# Nanobody substitutions at the ScpB interface

The target is ScpB, a subunit of the SMC-Scp complex that organizes bacterial chromosomes.

Target sequence: MNEDHLARVQAIAEAALLAAGKPLSLEQLRELFVEDERPSRQVMEHVLVQLDKACEGRGFELKKVASGYRLQVREELAPWVGRLFEEKPQRYSRALLETLALIAYRQPITRGEIEDIRGVTVSSNIIRTLLEREWVRVVGHRDVPGRPAMYATTRQFLDYFNLTGLDELPPLSEVRDLEEIGREIERNIQGEIQFESSQNDSSDDPGQPGDNQAAESEQTLH

The site spans helices, strands and connecting loops, and mixes nonpolar side chains with several arginines. The binder is a nanobody (VHH) of 123 residues.

Starting binder sequence: QVQLVETGGGLVQPGGSLRLSCTASGFSVKYFWMNWVRQAPGKGLEWLSGIGPRTGETYYVDSVKGRFTISRDNAKNTLYLQMNSLQPDDTAVYFCARSDVPALGDIDDMDYWGQGTQVTVSS

Folding the sequences together gives this model.
């Protein structure tokens, strides 16, 4: 495949990522091309590596997340770019973020198991918020009296927090305090939450500025 | 560079046992939902078993509970399926597959697949 063809594939992929307003998978990018012109997976991966290199030094980056690839503003520039938006994003409570972290690390896990580990009751509003944000979902029920729901994280969770997979969560040691780990995840998550909006999304237009307000969740404090 | 390679398939008589292995490269099996799926001749994909990240909780479809056991060796980065009491209708190509979310029977959630290994149960 010659360099002019690769450059054309790269330009098309870049334009699609800019226009989509959401992550695009490798297959979605390949499907932009008619069958006779469709790059192989290996070619498209090479092109995306070159696109990422082309973003070096620019204000945005190519980011791989669980659902695919997207262009996004570099995290270190968020304080300036975030000023485009008049309303400040809503912060999630520490209790919600600690609960989310426990689900991510110990999934599948029930509400009662989370409460046993945290040593405090988990409010139903926290669980409802995590479900409404689609960061967690019910994946079954524990075979004990009451048949409590078991929770696990979703692909939406991975995408929202800029993860390609569960292996990108910080490592745990047996002796680490779960509160310390929850704080570590909270710092990383809140930096990104302040920048990215969870609004709906792309309609027919290129979309709106992200980052209006995050979900309105919060309110039950602990 | 993510790869999954299944081995251990072959021909076995009814009532026999077989252990499949799936060696992973490019990622650590400890941190993902890992699954076994099979495809019998002329049929669709059937999820059989899964093992969850980190804690390693295991799950099975009802038809193989008690006969099949999923396990993993994190040091060898390898997933296993021990199959006992095999019957002719267990004849299929067996795949291992990875997911970054709980797949638990939903094969559409799996992002990387091995090439498969043939298991034939016949006299």
């Amino acid at each position: 495949m010659n360099e002019d063809h690769l450059a054309r594939v790269q330009a098309i992929a870049e334009a699609a990522l800019l226009a989509a307003g959401k992550p695009l998978s490798l297959e979605q990018l390949r499907e932009l091309f008619v069958e006779d012109e469709r790059p192989s997976r290996q070619v498209m991966e090479h092109v995306l590596v070159q696109l990422d290199k082309a973003c070096e030094g620019r204000g945005f980056e190519l980011k791989k997340v669980a659902s695919g690839y997207r262009l996004q503003v570099r995290e270190e520039l968020a304080p300036w770019v975030g000023r485009l938006f008049e309303e400040k994003p809503q912060r999630y409570s520490r209790a919600l973020l600690e609960t989310l972290a426990l689900i991510a690390y110990r999934q599948p896990i029930t509400r009662g198991e989370i409460e046993d580990i945290r040593g405090v009751t988990v409010s139903s509003n926290i669980i409802r918020t995590l479900l409404e944000r689609e960061w967690v979902r019910v994946v079954g029920h524990r075979d004990v009296p009451g048949r409590p729901a078991m929770y696990a994280t979703t692909r939406q969770f991975l995408d929202y927090f800029n993860l390609t997979g569960l292996d990108e969560l910080p490592p745990l040691s047996e002796v680490r305090d779960l509160e310390e780990i929850g704080r570590e995840i909270e710092r990383n998550i809140q930096g990104e939450i302040q920048f990215e909006s969870s609004q709906n999304d792309s309609s027919d237009d290129p979309g709106q500025p992200g980052d209006n307000q995050a979900a309105e969740s919060e309110q039950t404090l602990h | 560079q993510v790869q999954l390679v299944e081995t251990g398939g072959g021909l076995v008589q009814p009532g026999g046992s077989l252990r499949l292995s799936c060696t992973a490269s490019g990622f650590s099996v400890k941190y993902f939902w890992m699954n076994w799926v099979r495809q019998a001749p002329g049929k669709g994909l059937e999820w059989l078993s899964g093992i969850g990240p980190r804690t390693g909780e295991t799950y099975y479809v009802d038809s193989v509970k008690g006969r099949f056991t999923i396990s993993r060796d994190n040091a060898k980065n390898t997933l296993y399926l021990q199959m006992n009491s095999l019957q002719p209708d267990d004849t299929a190509v067996y795949f291992c597959a990875r997911s970054d979310v709980p797949a638990l029977g939903d094969i559409d959630d799996m992002d990387y697949w091995g090439q498969g290994t043939q298991v034939t149960v016949s006299s």

All structures and binding outcomes here are computed predictions rather than measurements. Numbering runs sequentially along each chain and follows no antibody scheme.

At the start, all three of the binder's complementarity-determining loops (CDRs) meet the target. In CDR1, Tyr31 and Phe32 lie against target Asp167, and Trp33 against target Pro108. CDR2 reaches target Tyr105, Gln107, Pro108, Arg142 and Leu166, while CDR3 covers the surface around target Val139, Ala152 and Arg155. Each trial modifies the running best, initially the starting design, and is compared with it.

## CDR2 and CDR1

In trial 1, the binder is altered by changing threonine 58 to lysine, and its predicted grip on the target stays about as it was. Neither residue makes a lasting target contact from this CDR2 position. The modelled pose shifts, but the substitution is not carried forward.

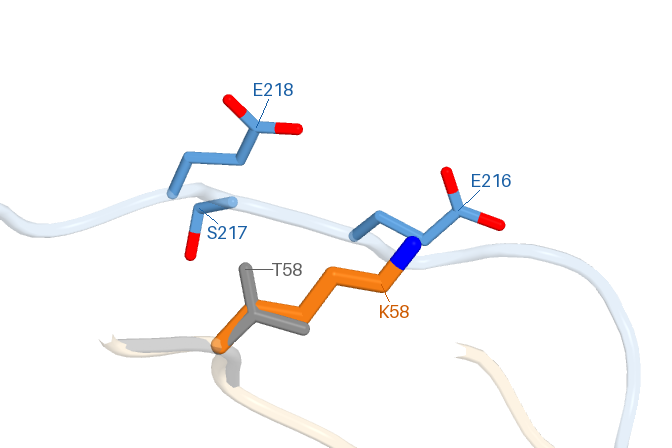
Threonine 58 to lysine, with the old binder laid onto the new pose, showing the old side chain in gray, the new one in orange, and target Glu216, Ser217 and Glu218 in blue. These views use one predicted model apiece and draw its polar contacts as dashes; the description keeps to bonds found in a majority of the models.

In trial 2, the arginine 54 to proline variant's predicted affinity sinks below the running best. Binder Arg54 rests against target Tyr105 and hydrogen-bonds to the backbone of target Leu166. The variant cannot be placed reliably on the target. Proline cannot donate that hydrogen bond and also restricts the loop's backbone, either of which could explain the decline. Arg54 stays.

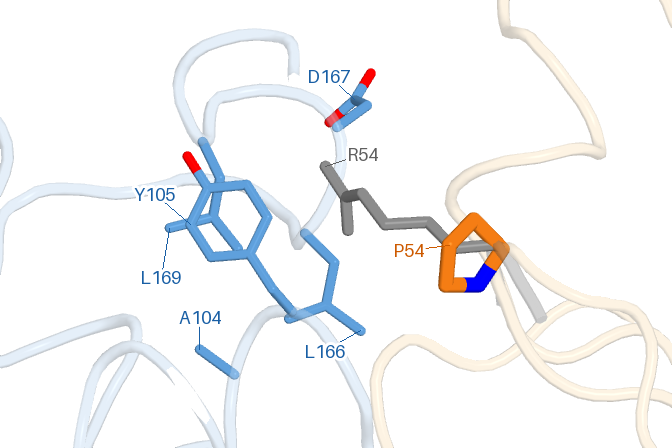
Arginine 54 to proline, with the variant laid onto the earlier design's pose beside target Tyr105, Leu166 and Leu169.

Trial 3 changes phenylalanine 32 to leucine and tryptophan 33 to arginine, which together are predicted to disfavor binding. The original CDR1 rings touch target Asp167 and Pro108, respectively, and the variant has no dependable bound arrangement. An added positive charge may suit this arginine-rich site poorly, but the two effects cannot be separated. Neither substitution is kept.

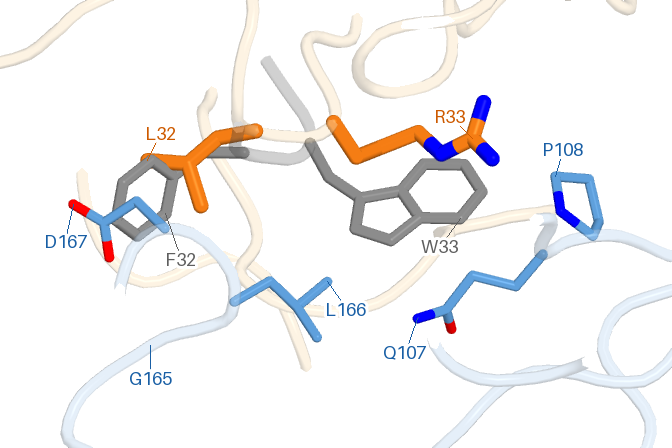
Phenylalanine 32 to leucine and tryptophan 33 to arginine, with target Gln107, Pro108 and Asp167.

## CDR3 and the surface around target Arg155

In trial 4, tyrosine 112 to asparagine makes essentially no difference to predicted binding. This CDR3 position has no persistent contact with the target before or after, which fits the neutral result. The running best is unchanged.

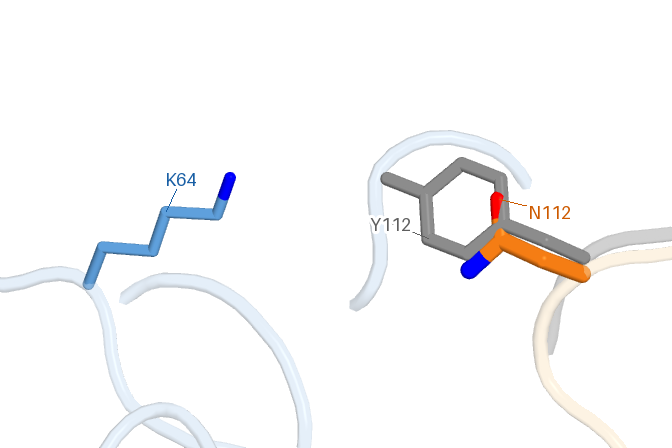
Tyrosine 112 to asparagine, with target Lys64.

Trial 5 alters the binder by changing aspartate 100 to leucine, and its modelled grip tightens. Binder Asp100 forms a salt bridge with target Arg155 and touches target Leu158, whereas Leu100 settles against target Ala66. Gaining while giving up a salt bridge suggests that this spot prefers a nonpolar group, perhaps because a carboxylate pays heavily to shed its water. Leu100 enters the running best.

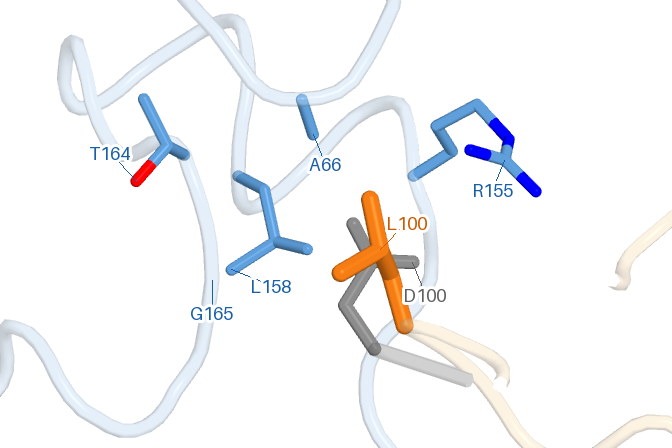
Aspartate 100 to leucine, with target Ala66, Arg155 and Leu158.

In trial 6, the leucine 100 to phenylalanine variant's expected affinity falls far below the running best. Leucine fits against target Ala66, but with phenylalanine no convincing complex emerges. Nonpolar character alone seems insufficient, and the larger, rigid ring may not fit the space. Leu100 remains.

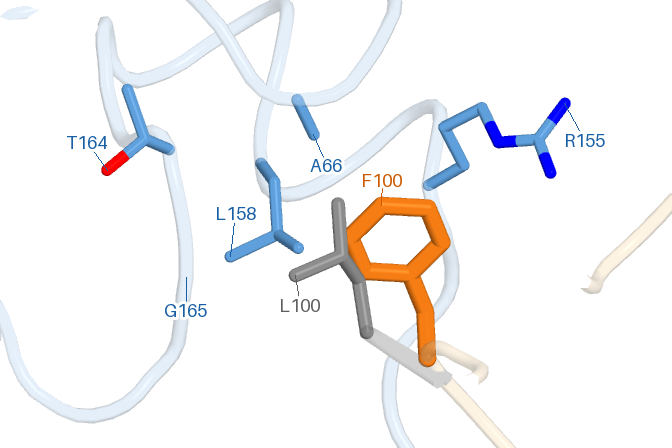
Leucine 100 to phenylalanine, with target Ala66, Arg155 and Leu158.

Taken on its own in trial 7, leucine 100 to threonine is predicted to disfavor binding. Binder Thr100 gives up the contact with target Ala66 and only grazes target Arg155, Leu158, Thr164, Gly165 and Leu166. Elsewhere, binder Thr55 loses a hydrogen bond to the backbone of target Gln107. Threonine is probably too short and polar to fill leucine's place, and it is not kept.

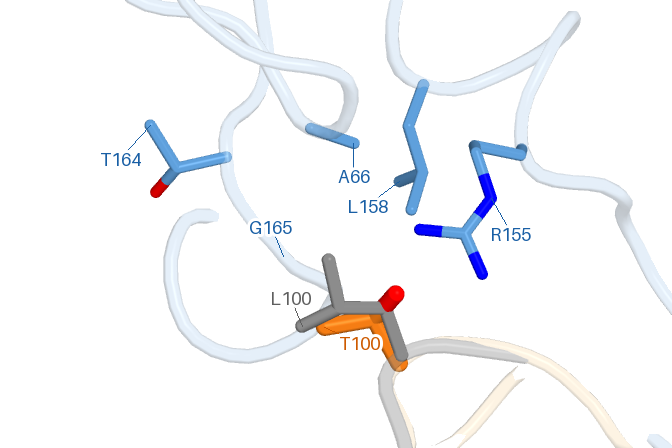
Leucine 100 to threonine, with target Ala66, Arg155, Leu158, Thr164 and Gly165.

## Around target Tyr105 and Pro108

In trial 8, arginine 54 to alanine with tyrosine 59 to histidine greatly impairs predicted binding. In the running best, Arg54 hydrogen-bonds to the backbone of target Leu166, and binder Tyr59 lies across target Pro108 and Met150. Alanine cannot make that side-chain bond, and histidine offers a smaller, more polar ring. The variant's placement is uncertain and either change could be responsible. Both are dropped.

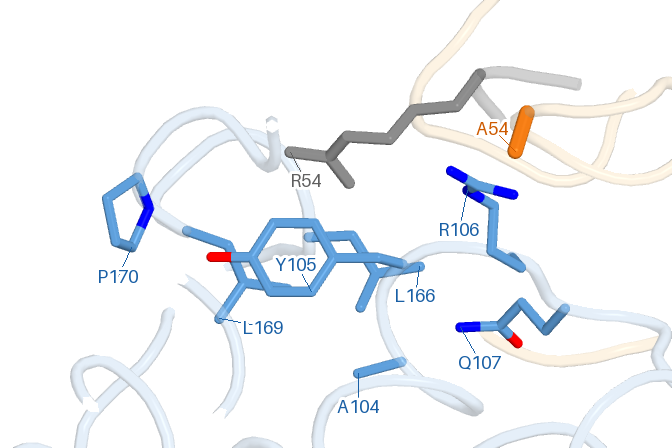
Arginine 54 to alanine, with target Tyr105, Leu166 and Leu169.

In trial 9, the binder is altered by changing tryptophan 33 to leucine, and its predicted grip becomes much tighter. Binder Trp33 touches target Pro108, while Leu33 makes no consistent target contact, so the local contacts do not explain the gain.

The surrounding interface does rearrange. Binder Arg54 gains contact with target Leu169, binder Leu100 meets target Arg155, and binder Lys65 forms a salt bridge with target Asp143. Binder Pro53 leaves target Gln107 and Leu166, and binder Thr55 loses its hydrogen bond to the backbone of target Gln107. Removing the bulky indole may let the loops seat differently. Leu33 joins Leu100 in the running best.

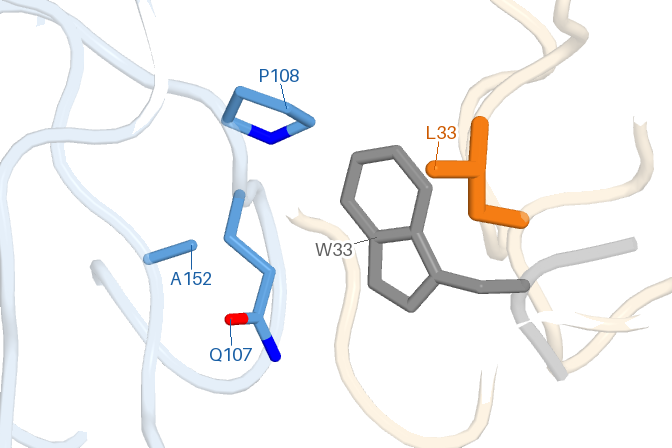
Tryptophan 33 to leucine, with target Gln107, Pro108 and Ala152.

## Charged and aromatic side chains across the interface

Trial 10 combines arginine 54 to phenylalanine with aspartate 109 to glutamate, and computed affinity drops below the running best. Binder Phe54 still meets target Tyr105 but lacks arginine's contact with target Leu169 and its hydrogen bond to target Leu166. The salt bridge from binder position 109 moves from target Arg137 to Arg155. Binder Thr55 also parts from target Arg106, and binder Lys65 from target Asp143. The missing hydrogen bond is a plausible cost, though this trial alone cannot assign the effect. The pair is not kept.

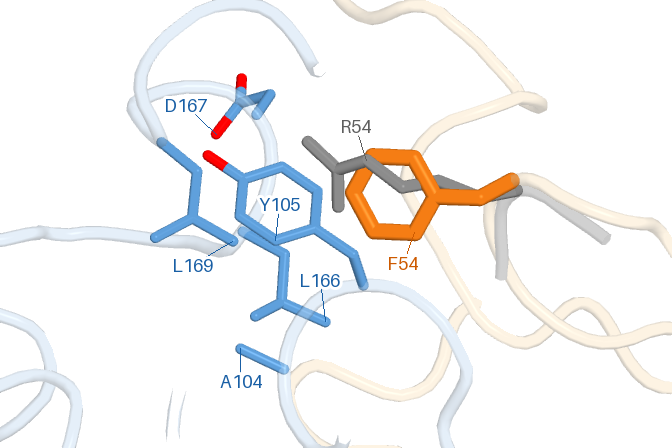
Arginine 54 to phenylalanine, with target Tyr105, Leu166 and Leu169.

On its own in trial 11, leucine 100 to glutamate appears to disfavor modelled binding. Binder Leu100 now lies against target Arg155 and Leu158, and glutamate exchanges that packing for a salt bridge with Arg155. Both acidic residues tried here form this bridge and both rank below leucine, which supports a preference for a well-fitted nonpolar side chain. Leu100 stays.

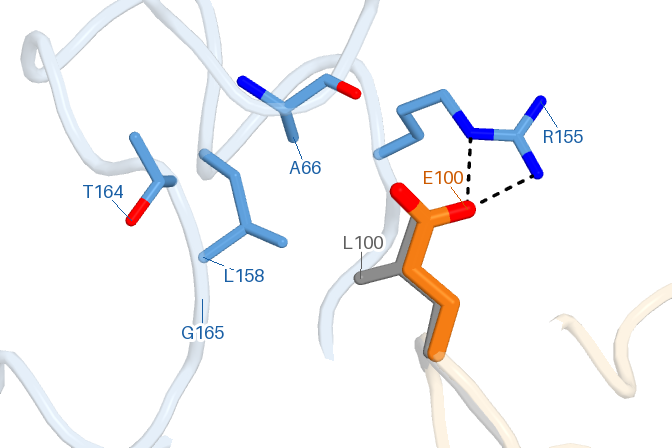
Leucine 100 to glutamate, with target Ala66, Arg155 and Leu158.

In trial 12, arginine 54 to phenylalanine alone severely impairs predicted binding. The ring touches target Tyr105 and Leu166, but the backbone hydrogen bond and the contact with target Leu169 are gone. Binder Pro53 regains target Leu166. However, binder Thr55 loses target Arg106, binder Leu100 loses target Arg155, and binder Asp106 loses its salt bridge with target Arg137.

Aromatic packing apparently cannot replace what arginine supplies. The decline is larger than in trial 10, hinting that binder Glu109 partly compensates when Phe54 is present. The running best is unchanged.

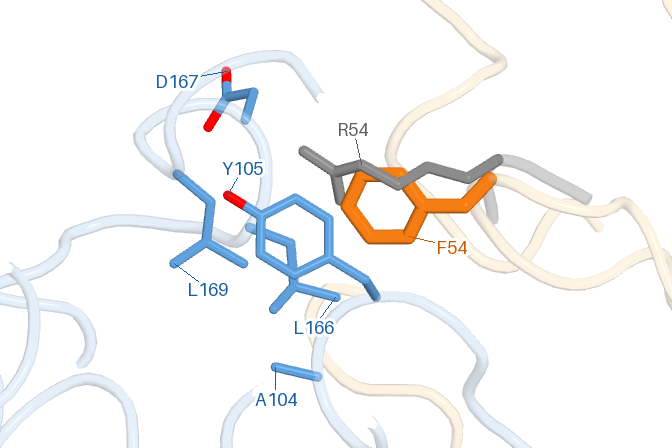
Arginine 54 to phenylalanine, with target Ala104, Tyr105, Leu166, Asp167 and Leu169.

Trial 13 changes arginine 54 to valine, and the binder's expected grip loosens sharply. No reliable binding mode is found. Valine is short and branched, with no side-chain donor, so it probably can neither span target Tyr105 and Leu169 nor engage the backbone of target Leu166. Arg54 is retained.

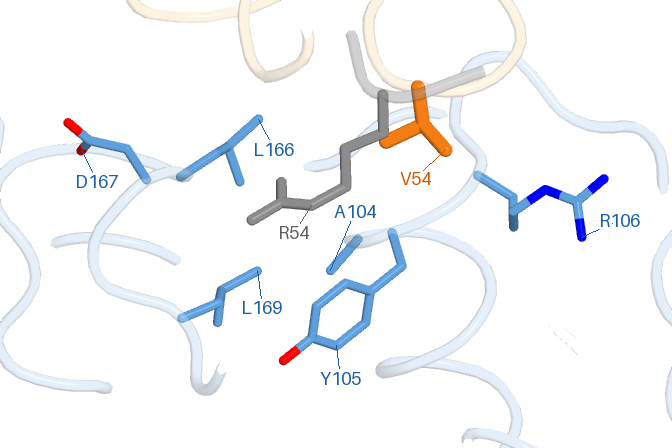
Arginine 54 to valine, with target Tyr105, Arg106, Leu166 and Leu169.

In trial 14, the variant carrying tyrosine 31 to tryptophan and glutamate 57 to methionine has a predicted affinity far below the running best. Binder Tyr31 leans on target Asp167, and binder Glu57 forms a salt bridge with target Arg142. Tryptophan adds bulk and methionine removes the charge, but with the variant's position unresolved and neither change tested alone, the cause stays open. Neither is carried forward.

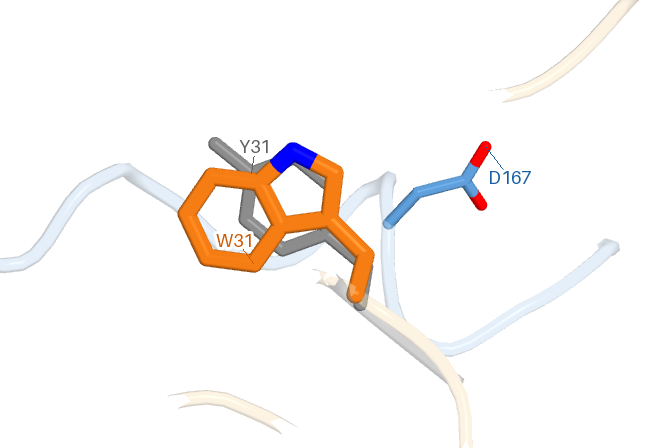
Tyrosine 31 to tryptophan, with the variant laid onto the earlier design's pose and target Asp167 drawn.

Trial 15 pairs arginine 54 to lysine with glutamate 57 to aspartate, which together are predicted to disfavor binding strongly. Both charges are preserved, yet no trustworthy complex results. Lysine lacks arginine's flat guanidinium group for engaging the backbone of target Leu166, and aspartate may fall short of target Arg142. Reach and shape thus seem to matter at one or both positions. The running best keeps Arg54 and Glu57.

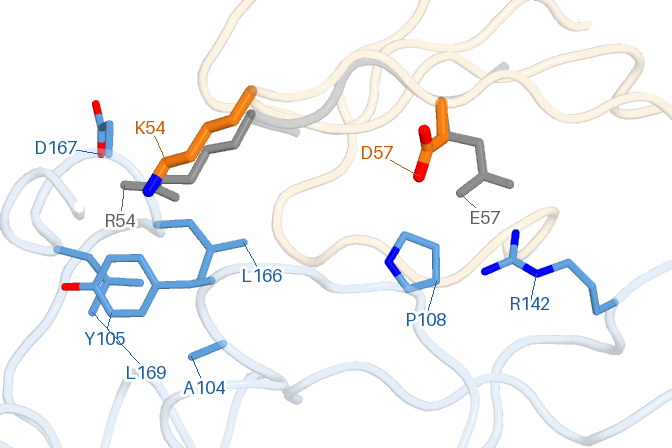
Arginine 54 to lysine and glutamate 57 to aspartate, with target Tyr105, Arg142 and Leu166.

## Around target Gln107, Pro108 and Ala152

In trial 16, glycine 52 to threonine with proline 102 to valine improves predicted binding. Binder Gly52 has no stable target contact, whereas Thr52 reaches target Pro108. Binder Pro102 touches target Gln107, Ala152 and Leu166, and Val102 keeps the first two while trading Leu166 for Pro108.

Binder Tyr59 also gains a hydrogen bond to target Arg142, and binder Leu100 regains target Ala66. The salt bridges from binder Lys65 to target Asp143 and binder Asp106 to target Arg137 disappear. Closer packing around target Pro108 may outweigh those losses, though neither substitution can take the credit alone. Both enter the running best.

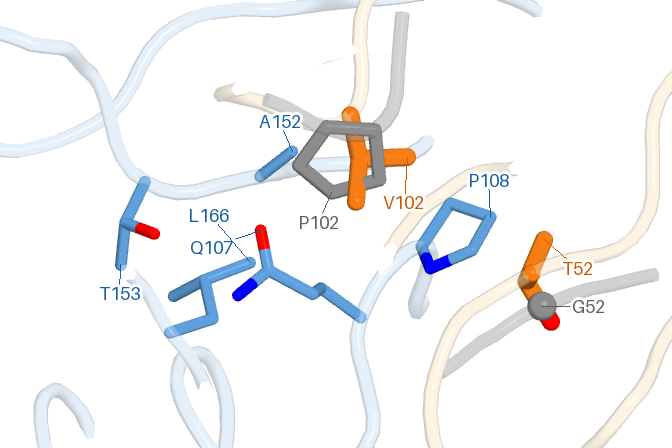
Glycine 52 to threonine and proline 102 to valine, with target Gln107, Pro108 and Ala152.

In trial 17, the binder is altered by changing threonine 55 to valine and valine 102 to arginine, and its modelled grip becomes much looser. Binder Thr55 sits against target Arg106, and binder Val102 among target Gln107, Pro108 and Ala152. The variant cannot be positioned with any certainty. A long, charged arginine may crowd valine's space, although losing the threonine hydroxyl could also matter. Both substitutions are dropped.

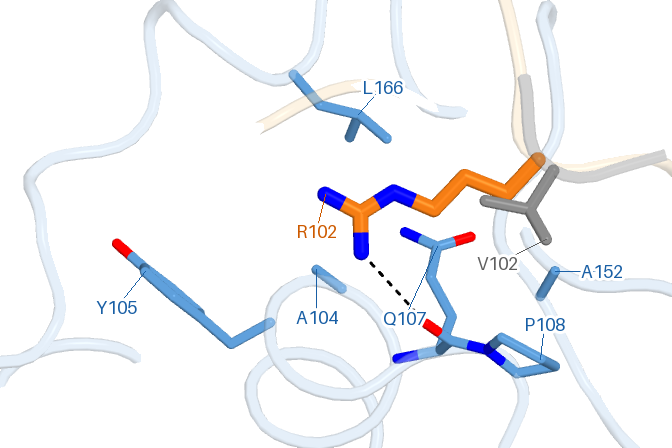
Valine 102 to arginine, with target Gln107, Pro108, Ala152 and Leu166.

## The whole interface

The best design overall comes from trial 16 and carries tryptophan 33 to leucine, glycine 52 to threonine, aspartate 100 to leucine and proline 102 to valine. Its predicted binding is far better than that of the start, and its interface is modelled with moderate confidence.

Final binder sequence: QVQLVETGGGLVQPGGSLRLSCTASGFSVKYFLMNWVRQAPGKGLEWLSGITPRTGETYYVDSVKGRFTISRDNAKNTLYLQMNSLQPDDTAVYFCARSLVVALGDIDDMDYWGQGTQVTVSS

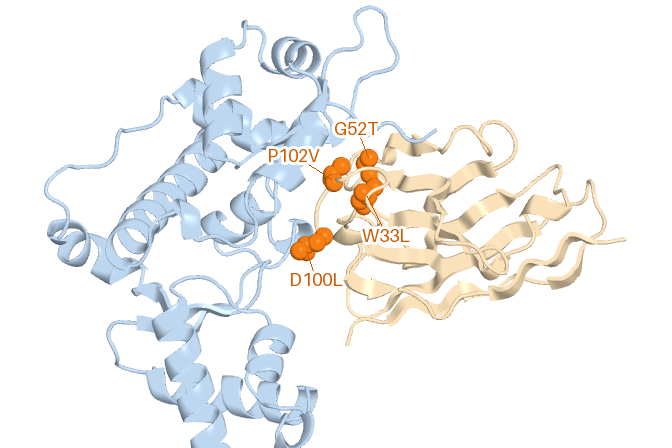
The whole final complex, with the target in pale blue, the binder in pale orange and the side chains that differ from the start as orange spheres.

In the binder's CDR2, the predictions favor arginine at 54, lying against target Tyr105 and Leu169 and hydrogen-bonding to the backbone of target Leu166. The favored design also keeps Thr55 against target Arg106, and engages target Arg142 through Glu57 and Tyr59, whose ring covers target Pro108 and Met150. These three binder positions are varied only in paired substitutions, so their individual needs are less certain.

In CDR3, the predictions favor a medium-sized aliphatic residue, leucine, at 100 beside target Ala66 and Leu158. They also favor compact, branched Val102 together with CDR2's Thr52 around target Pro108. Binder Val101 rests on target Thr154 and Arg155, and binder Asp109 supplies a salt bridge to that arginine. In CDR1, leucine is preferred to tryptophan at 33, while aromatic Tyr31 and Phe32 remain against target Asp167. The changes tried at binder positions 58 and 112 matter little.

The predictions argue against replacing binder Arg54, and against acidic, small polar or bulky aromatic side chains at 100. With less certainty, they also discourage arginine at 33 or 102 and shortening or neutralizing Glu57. Although the site is rich in arginines, they do not favor trading well-fitted nonpolar packing for an extra salt bridge.